# Editing a minibinder against 3-hydroxybutyryl-CoA dehydratase

Target, the dehydratase from Gammaproteobacteria: MSKFDELNGFDALHGYWLEDLTIGQTAVSSRTITEAAVELFGGISGDLNPTHFSDDFAKKERFGKRIVHGMLTMSHITGTLAAKLPGPGCLYMSQSVKFLAPVNIGDTVTTKIEIKEIDSKKGKVKLKTDQFVGDTQCVDGEAMLWVPSRDKK

Starting minibinder, 75 residues: GESVRERVRRLLMIEFLNNAQERAKDKFRRYMAKLEKKLKESGGKSEETKRQMVELVKAHKNQMKLLEELLAEAQ

Modelled complex:
């Protein structure tokens, strides 16, 4: 048996269970958006809009330089939810976002999540999911997740 | 050396294990606090609560040991 298999048997690989969560609990991640990330996202999404890829095109547009896909920026939300809070084992039910400011290639995006509501009966957890570049908020968002109960499996 | 693919996999594993470690510490602190409260409410007499506390400490020590070993191997 591998150490990974032994670890899995101790519940260490599972995220927080529903009973472990507290309203007001937070998690934060920080991730720089690189040129490679934009190229990969364009490839997997099919969003090849030159506003993300052509300096000459973007120079003439509203923001004056290339901007990151809004959907790439918001994708850091699922990474934070799945890795940190609630962590592995949760299911994504819905996500709303408002894109408040552009993000440029090379910017570091900070994702802040906070548990706002817990429905212990249905296993539903509502989280505020906000994102920032420096002091500027670029995403205002809300997630609804199903989080498994240790006791009710 | 290490290929680009191997480097990416190693860094992702380290991140995953670090997150698992932080979560395990937080879970242990919270679970132990709940059991300590239950034991205090029983006037220190609940044998089931004492047993649960012993098992929690044992499980936590084993999980932390495995996580530390896996992190060392990944670095």
């Amino acid at each position: 048996m591998s150490k990974f298999d032994e670890l899995n048997g101790f519940d260490a690989l599972h995220g927080y269970w529903l009973e472990d969560l507290t309203i007001g609990q937070t998690a934060v991640s920080s991730r720089t958006i690189t040129e490679a990330a934009v190229e990969l996202f364009g490839g997997i999404s099919g969003d090849l809009n030159p506003t993300h890829f052509s300096d000459d095109f973007a120079k003439k547009e509203r923001f004056g330089k290339r901007i990151v896909h809004g959907m790439l920026t918001m994708s850091h939300i699922t990474g934070t939810l799945a890795a940190k809070l609630p962590g592995p084992g949760c299911l994504y039910m819905s996500q709303s976002v408002k894109f408040l400011a552009p993000v440029n290639i090379g910017d570091t995006v900070t994702t802040k999540i906070e548990i706002k509501e817990i429905d212990s009966k249905k296993g539903k957890v509502k989280l505020k999911t906000d994102q920032f570049v420096g002091d500027t908020q670029c995403v205002d968002g809300e997630a609804m997740l199903w989080v498994p109960s240790r006791d009710k499996k | 050396g290490e290929s680009v693919r191997e480097r990416v996999r190693r860094l992702l594993m380290i991140e995953f294990l670090n997150n698992a470690q932080e979560r395990a510490k937080d879970k242990f602190r919270r679970y132990m606090a709940k059991l300590e409260k239950k034991l205090k409410e029983s006037g220190g007499k609940s044998e089931e609560t004492k047993r649960q506390m012993v098992e929690l400490v044992k499980a936590h020590k084993n999980q932390m040991k495995l996580l530390e070993e896996l992190l060392a191997e990944a670095q």

Every structure and effect on binding described here comes from computation, not experiment.

At the start, binder helix 1 lies along the target's H14–Y16 loop and reaches D20, T22, A83 and R150. Helix 2 rests against the target's N-terminal stretch, from K3 to A12. Each step is compared with the working design, the best binder so far.

## Step 1: Q63->V

Variant Q63->V is predicted to bind about as well as the start and is not kept. On helix 2, glutamine touches target F10 and A12, while the shorter valine reaches only A12. Small packing shifts elsewhere may balance the loss.

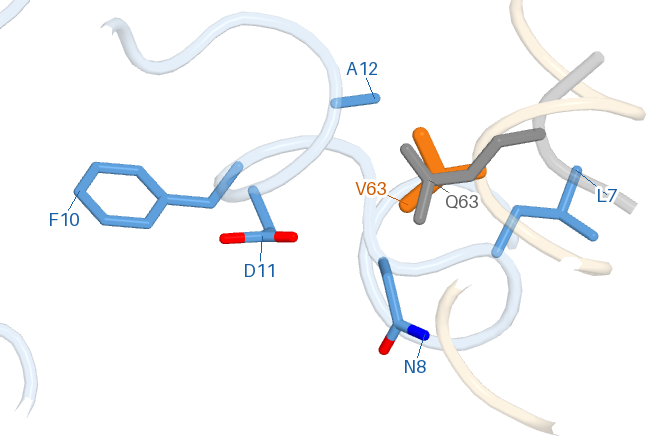
Q63->V, with the old side chain gray, the new one orange, and target L7, N8, F10, D11 and A12 blue. The close-ups each come from a single predicted structure, whose polar contacts are dashed; a bond that most other predictions lack is treated as absent in the text.

## Step 2: M13->V

M13->V makes little difference to predicted binding, so methionine stays. It only grazes target F4 from helix 1, and valine makes no lasting contact, so there is probably little to lose.

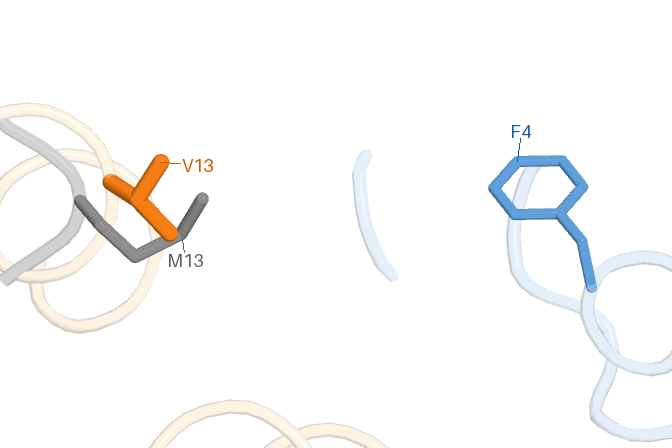
M13->V beside target F4.

## Step 3: A59->L/N62->W

With A59->L/N62->W, affinity is expected to increase, and both edits enter the working design. On helix 2, leucine reaches target N8 where alanine had no stable contact. Tryptophan trades asparagine's contact with target F10 for D5, N8 and G9.

Binder Q63 and K27 also gain hydrogen bonds to the target backbone, while binder E69 loses its salt bridge to target K3. The larger side chains plausibly cover this helical surface better, but neither edit can be credited alone.

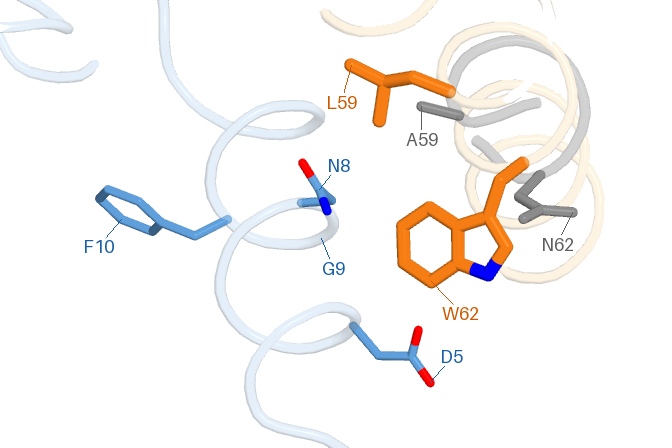
A59->L/N62->W with target D5, N8, G9 and F10.

## Step 4: R30->L

If R30->L is made, the binder is predicted to bind worse, so arginine stays. From helix 1, it hydrogen-bonds to target T22 and lies against Q25. Leucine's side chain cannot hydrogen-bond and settles on target Y16, which loses its contacts with binder D26. Either loss could contribute.

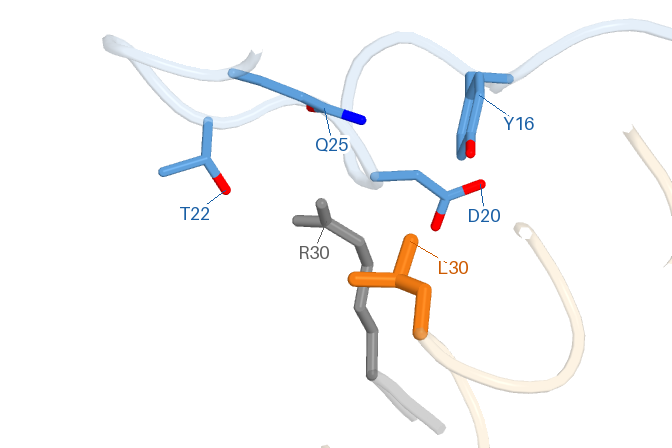
R30->L with target Y16, D20, T22 and Q25.

## Step 5: Y31->R

With Y31->R, computed binding comes out far stronger, and the edit is carried forward. In the working design, this helix 1 tyrosine only brushes target R150. Arginine forms salt bridges with target D11 and D20, and binder K27 gains one with D11. Pairing with these acids apparently outweighs the nearby positive charge of target R150.

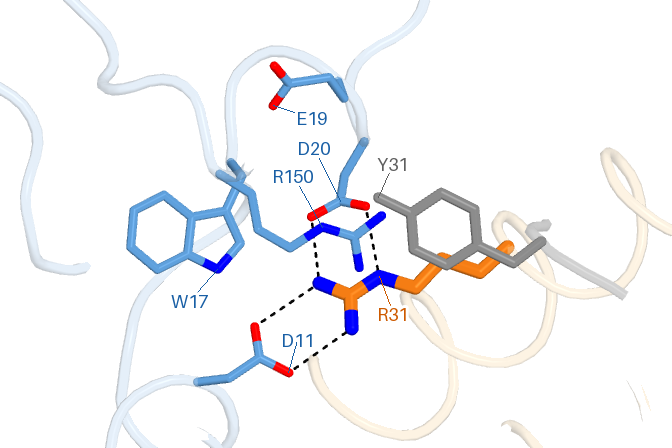
Y31->R among target D11, W17, E19, D20 and R150.

## Step 6: R31->N

Variant R31->N is modelled as a severely compromised binder and is dropped. Short, neutral asparagine scarcely reaches target D20 and R150. Arginine's salt bridges disappear, as does the one between binder K27 and target D11, which likely explains the decline.

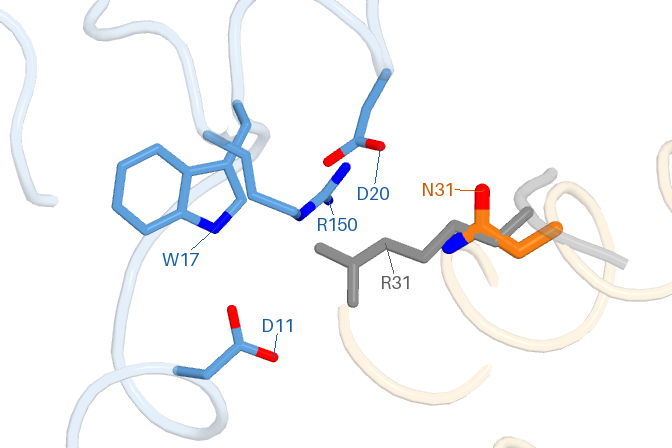
R31->N with target D11, W17, D20 and R150.

## Step 7: R31->Q

R31->Q makes predicted binding far worse, so arginine remains. Glutamine is longer than asparagine, yet it too just skims target D20 and R150 and forms no salt bridges. Other contacts hold, suggesting that arginine's own charge and reach matter here.

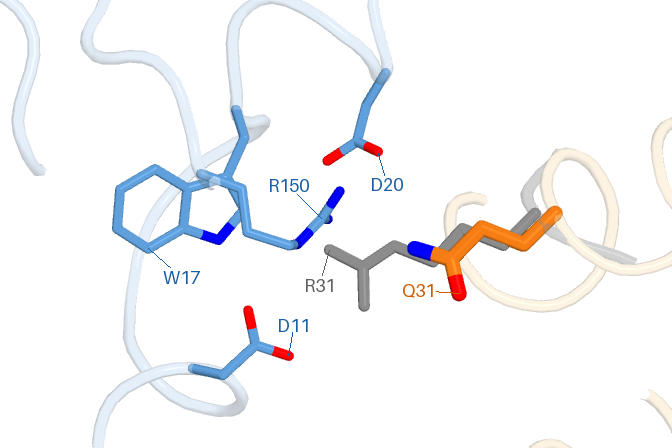
R31->Q with target D11, W17, D20 and R150.

## Step 8: L66->Y

After L66->Y, affinity is expected to rise, and tyrosine joins the working design. By now this helix 2 leucine hardly meets target G9, whereas tyrosine rests against it. Glycine has no side chain, so it may leave a surface suited to a flat ring. Binder Q63 also gains packing and a hydrogen bond with target N8.

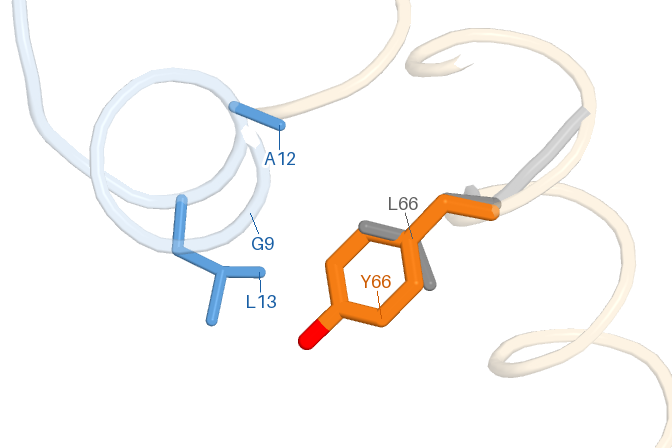
L66->Y beside target G9, A12 and L13.

## Step 9: R30->H

If R30->H is made, the binder is predicted to bind worse, and the edit is set aside. Histidine retains arginine's partners, target T22 and Q25, and adds Y16 and the D20 backbone. However, binder R23 loses target H14 and G15, and binder F16 loses target L13. The local gains may be outweighed by these losses farther along the helix.

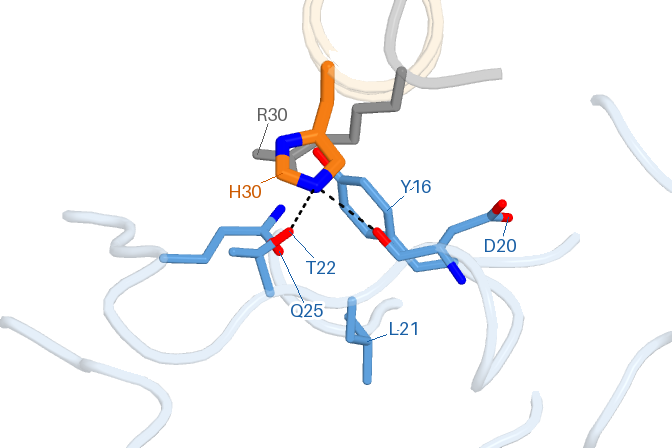
R30->H with target Y16, D20, L21, T22 and Q25.

## Step 10: R30->Y

With R30->Y, modelled binding comes out weaker, so arginine is retained. Tyrosine leans on target D20 instead of engaging T22 and Q25, and helix 2 loses contacts with target F4 and N8. Arginine's flexible chain may reach its partners with less disturbance to the rest of the interface.

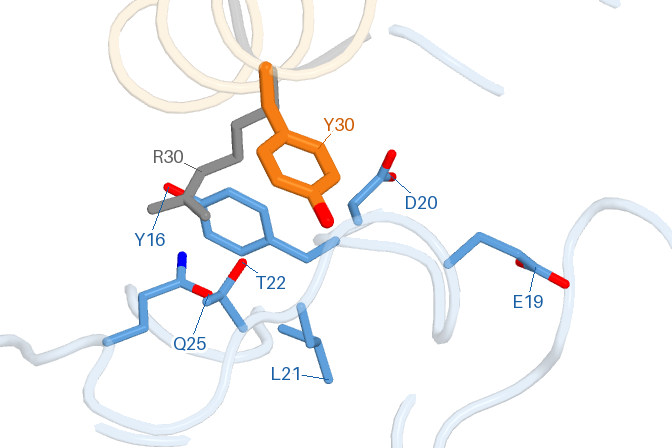
R30->Y near target Y16, D20, T22 and Q25.

## Step 11: R23->L/L67->M

Variant R23->L/L67->M is predicted to be a much poorer binder, and neither edit is kept. On helix 1, R23 hydrogen-bonds to the backbone of target L13, H14 and A83, while leucine offers only packing against target Y16 and K84. On helix 2, position 67 touches target A12 before and after.

Binder K27 also loses its salt bridge. The missing polar contacts are a likely cause, but this step cannot separate the edits.

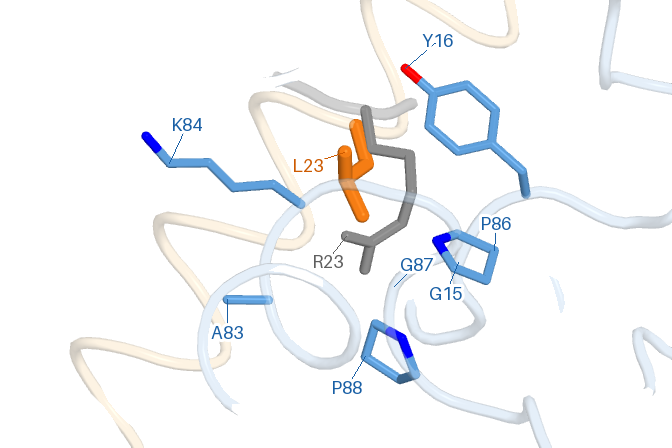
The R23->L edit with target G15, Y16, A83, K84 and P88.

## Step 12: R23->G

R23->G makes the binder far worse in prediction and is discarded. Glycine has no side chain to replace arginine's hydrogen bonds, and it tends to destabilize helices. The variant cannot be placed reliably on the target, so its contacts are unknown.

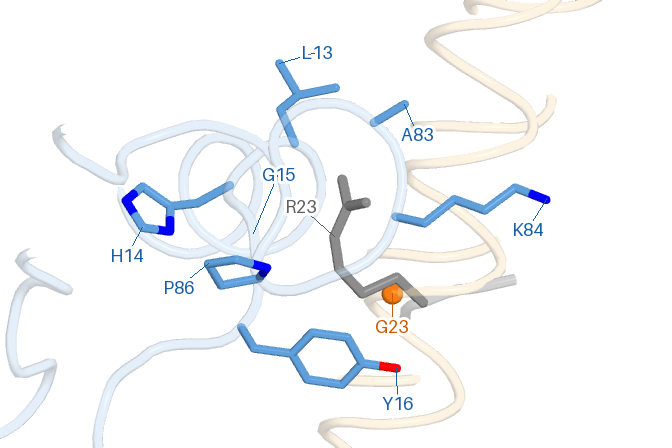
R23->G laid onto the working design's pose, near target L13, H14, G15, Y16 and A83.

## Step 13: W62->F/Q63->F

With W62->F/Q63->F, affinity is expected to fall sharply, and the pair is dropped. Binder F62 gives up tryptophan's packing against target D5, N8 and G9 and merely grazes L7. Binder F63 lies against target N8, D11 and A12 but lacks glutamine's hydrogen bonds to N8 and D11. Lost coverage, lost hydrogen bonds or both could be responsible.

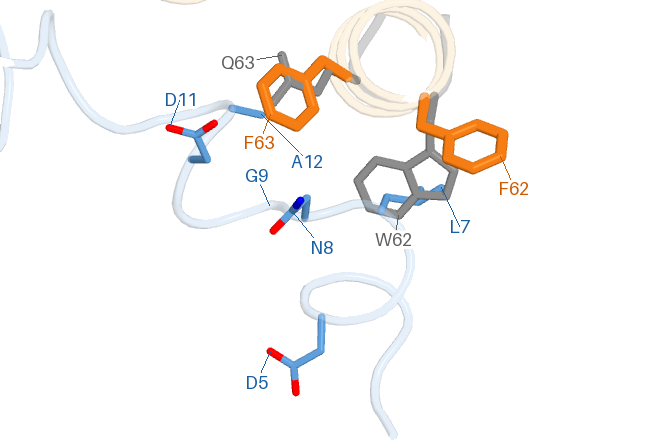
W62->F/Q63->F with target D5, L7, N8, G9, D11 and A12.

## Step 14: D26->K

If D26->K is made, the binder is predicted to bind far worse, so aspartate stays. Both side chains touch target Y16, but only aspartate hydrogen-bonds to it. Lysine also adds positive charge among binder R23, K27 and R30, which may unsettle this face of helix 1.

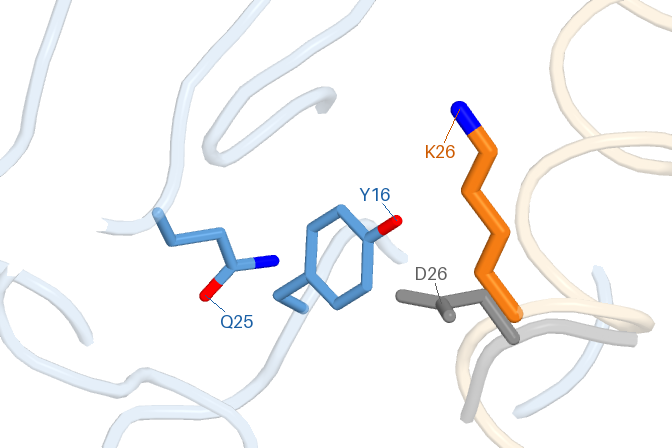
D26->K beside target Y16 and Q25.

## Step 15: K27->I

With K27->I, computed binding comes out far weaker, and lysine is kept. From helix 1, lysine hydrogen-bonds to the backbone of target D11, H14 and G15 and pairs with D11's charge. Isoleucine retains only packing against target Y16, and binder R31 also loses its bridge to target D11. The charged tip appears central to this polar network.

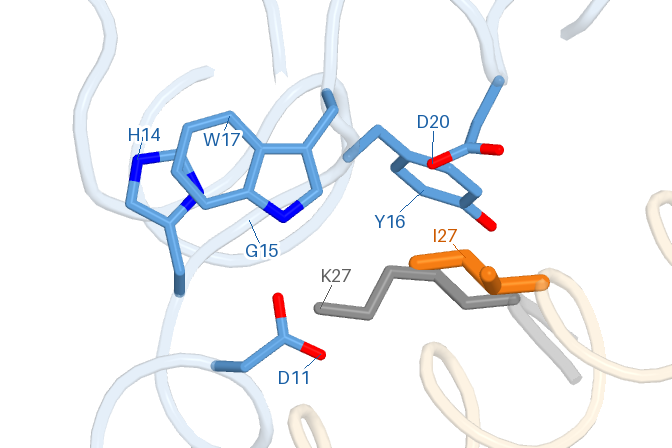
K27->I among target D11, H14, G15, Y16 and D20.

## Step 16: R23->L

Variant R23->L is modelled as a weaker binder and is not adopted. Leucine again touches target Y16 and K84 without arginine's hydrogen bonds to the backbone, supporting a role for those bonds. The decline is smaller than in step 11, suggesting that L67->M adds a cost in that pairing.

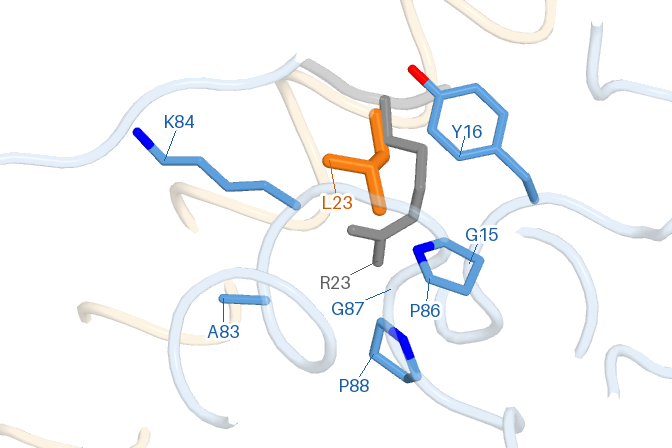
R23->L with target G15, Y16, A83, K84 and P88.

## Step 17: K27->M

K27->M makes predicted binding much worse, so the working design stands. Methionine resembles lysine in shape and preserves its packing against target Y16 and D20, but loses the hydrogen bonds and salt bridge. Such a swap helps separate shape from chemistry, and shape alone seems insufficient here.

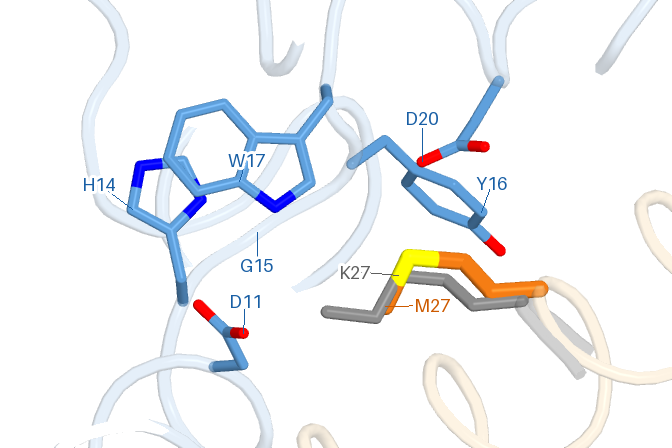
K27->M among target D11, H14, G15, Y16 and D20.

## Step 18: L70->F

After L70->F, affinity is expected to drop steeply, and leucine stays. On helix 2, phenylalanine packs against target L13, which leucine scarcely reaches. Meanwhile, binder L59 and Q63 lose contacts with target N8. The ring may shift the helix, though the contacts do not fully explain so large a decline.

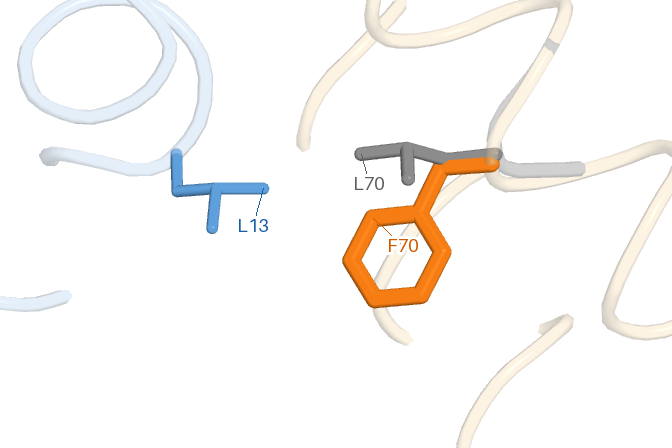
L70->F beside target L13.

## Step 19: K27->R

If K27->R is made, the binder is predicted to bind worse, so lysine remains. Arginine preserves the salt bridge to target D11 and the hydrogen bonds to the D11 and G15 backbone, but loses the one to H14. Keeping the charge probably limits the damage, while lysine's compact tip seems to fit the loop better.

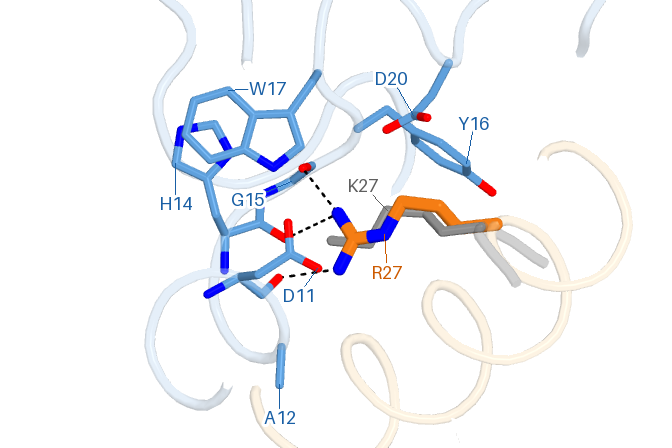
K27->R among target D11, H14, G15, Y16 and D20.

## The final design

The best design carries Y31->R/A59->L/N62->W/L66->Y. It is predicted to bind far better than the start, with a confidently modelled interface.

Final sequence: GESVRERVRRLLMIEFLNNAQERAKDKFRRRMAKLEKKLKESGGKSEETKRQMVELVKLHKWQMKYLEELLAEAQ

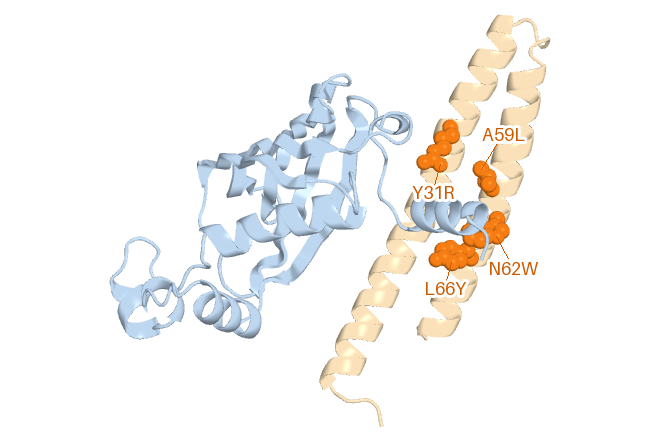
The whole final complex, with the target pale blue, the binder pale orange, and side chains that differ from the start as orange spheres.

## What this target wants from a binder

On binder helix 1, the predictions favor precisely placed polar groups. R23 and K27 donate hydrogen bonds to the target backbone around H14, and K27 and R31 supply positive charge at the acidic patch of target D11 and D20. Binder D26 hydrogen-bonds to target Y16, while the long side chain of binder R30 reaches target T22 and Q25.

On helix 2, they favor large hydrophobic or aromatic side chains, L59 and W62 as a pair plus Y66, over target F4, D5, N8 and G9. Among them, binder Q63 provides hydrogen bonds to target N8 and D11.

The predictions disfavor neutral replacements at binder positions 23, 27, 30 and 31, charge reversal at 26, and even arginine at 27. Phenylalanine also fares poorly at 70, or at 62 and 63 together. An added contact is best judged alongside whatever the rest of the interface gives up.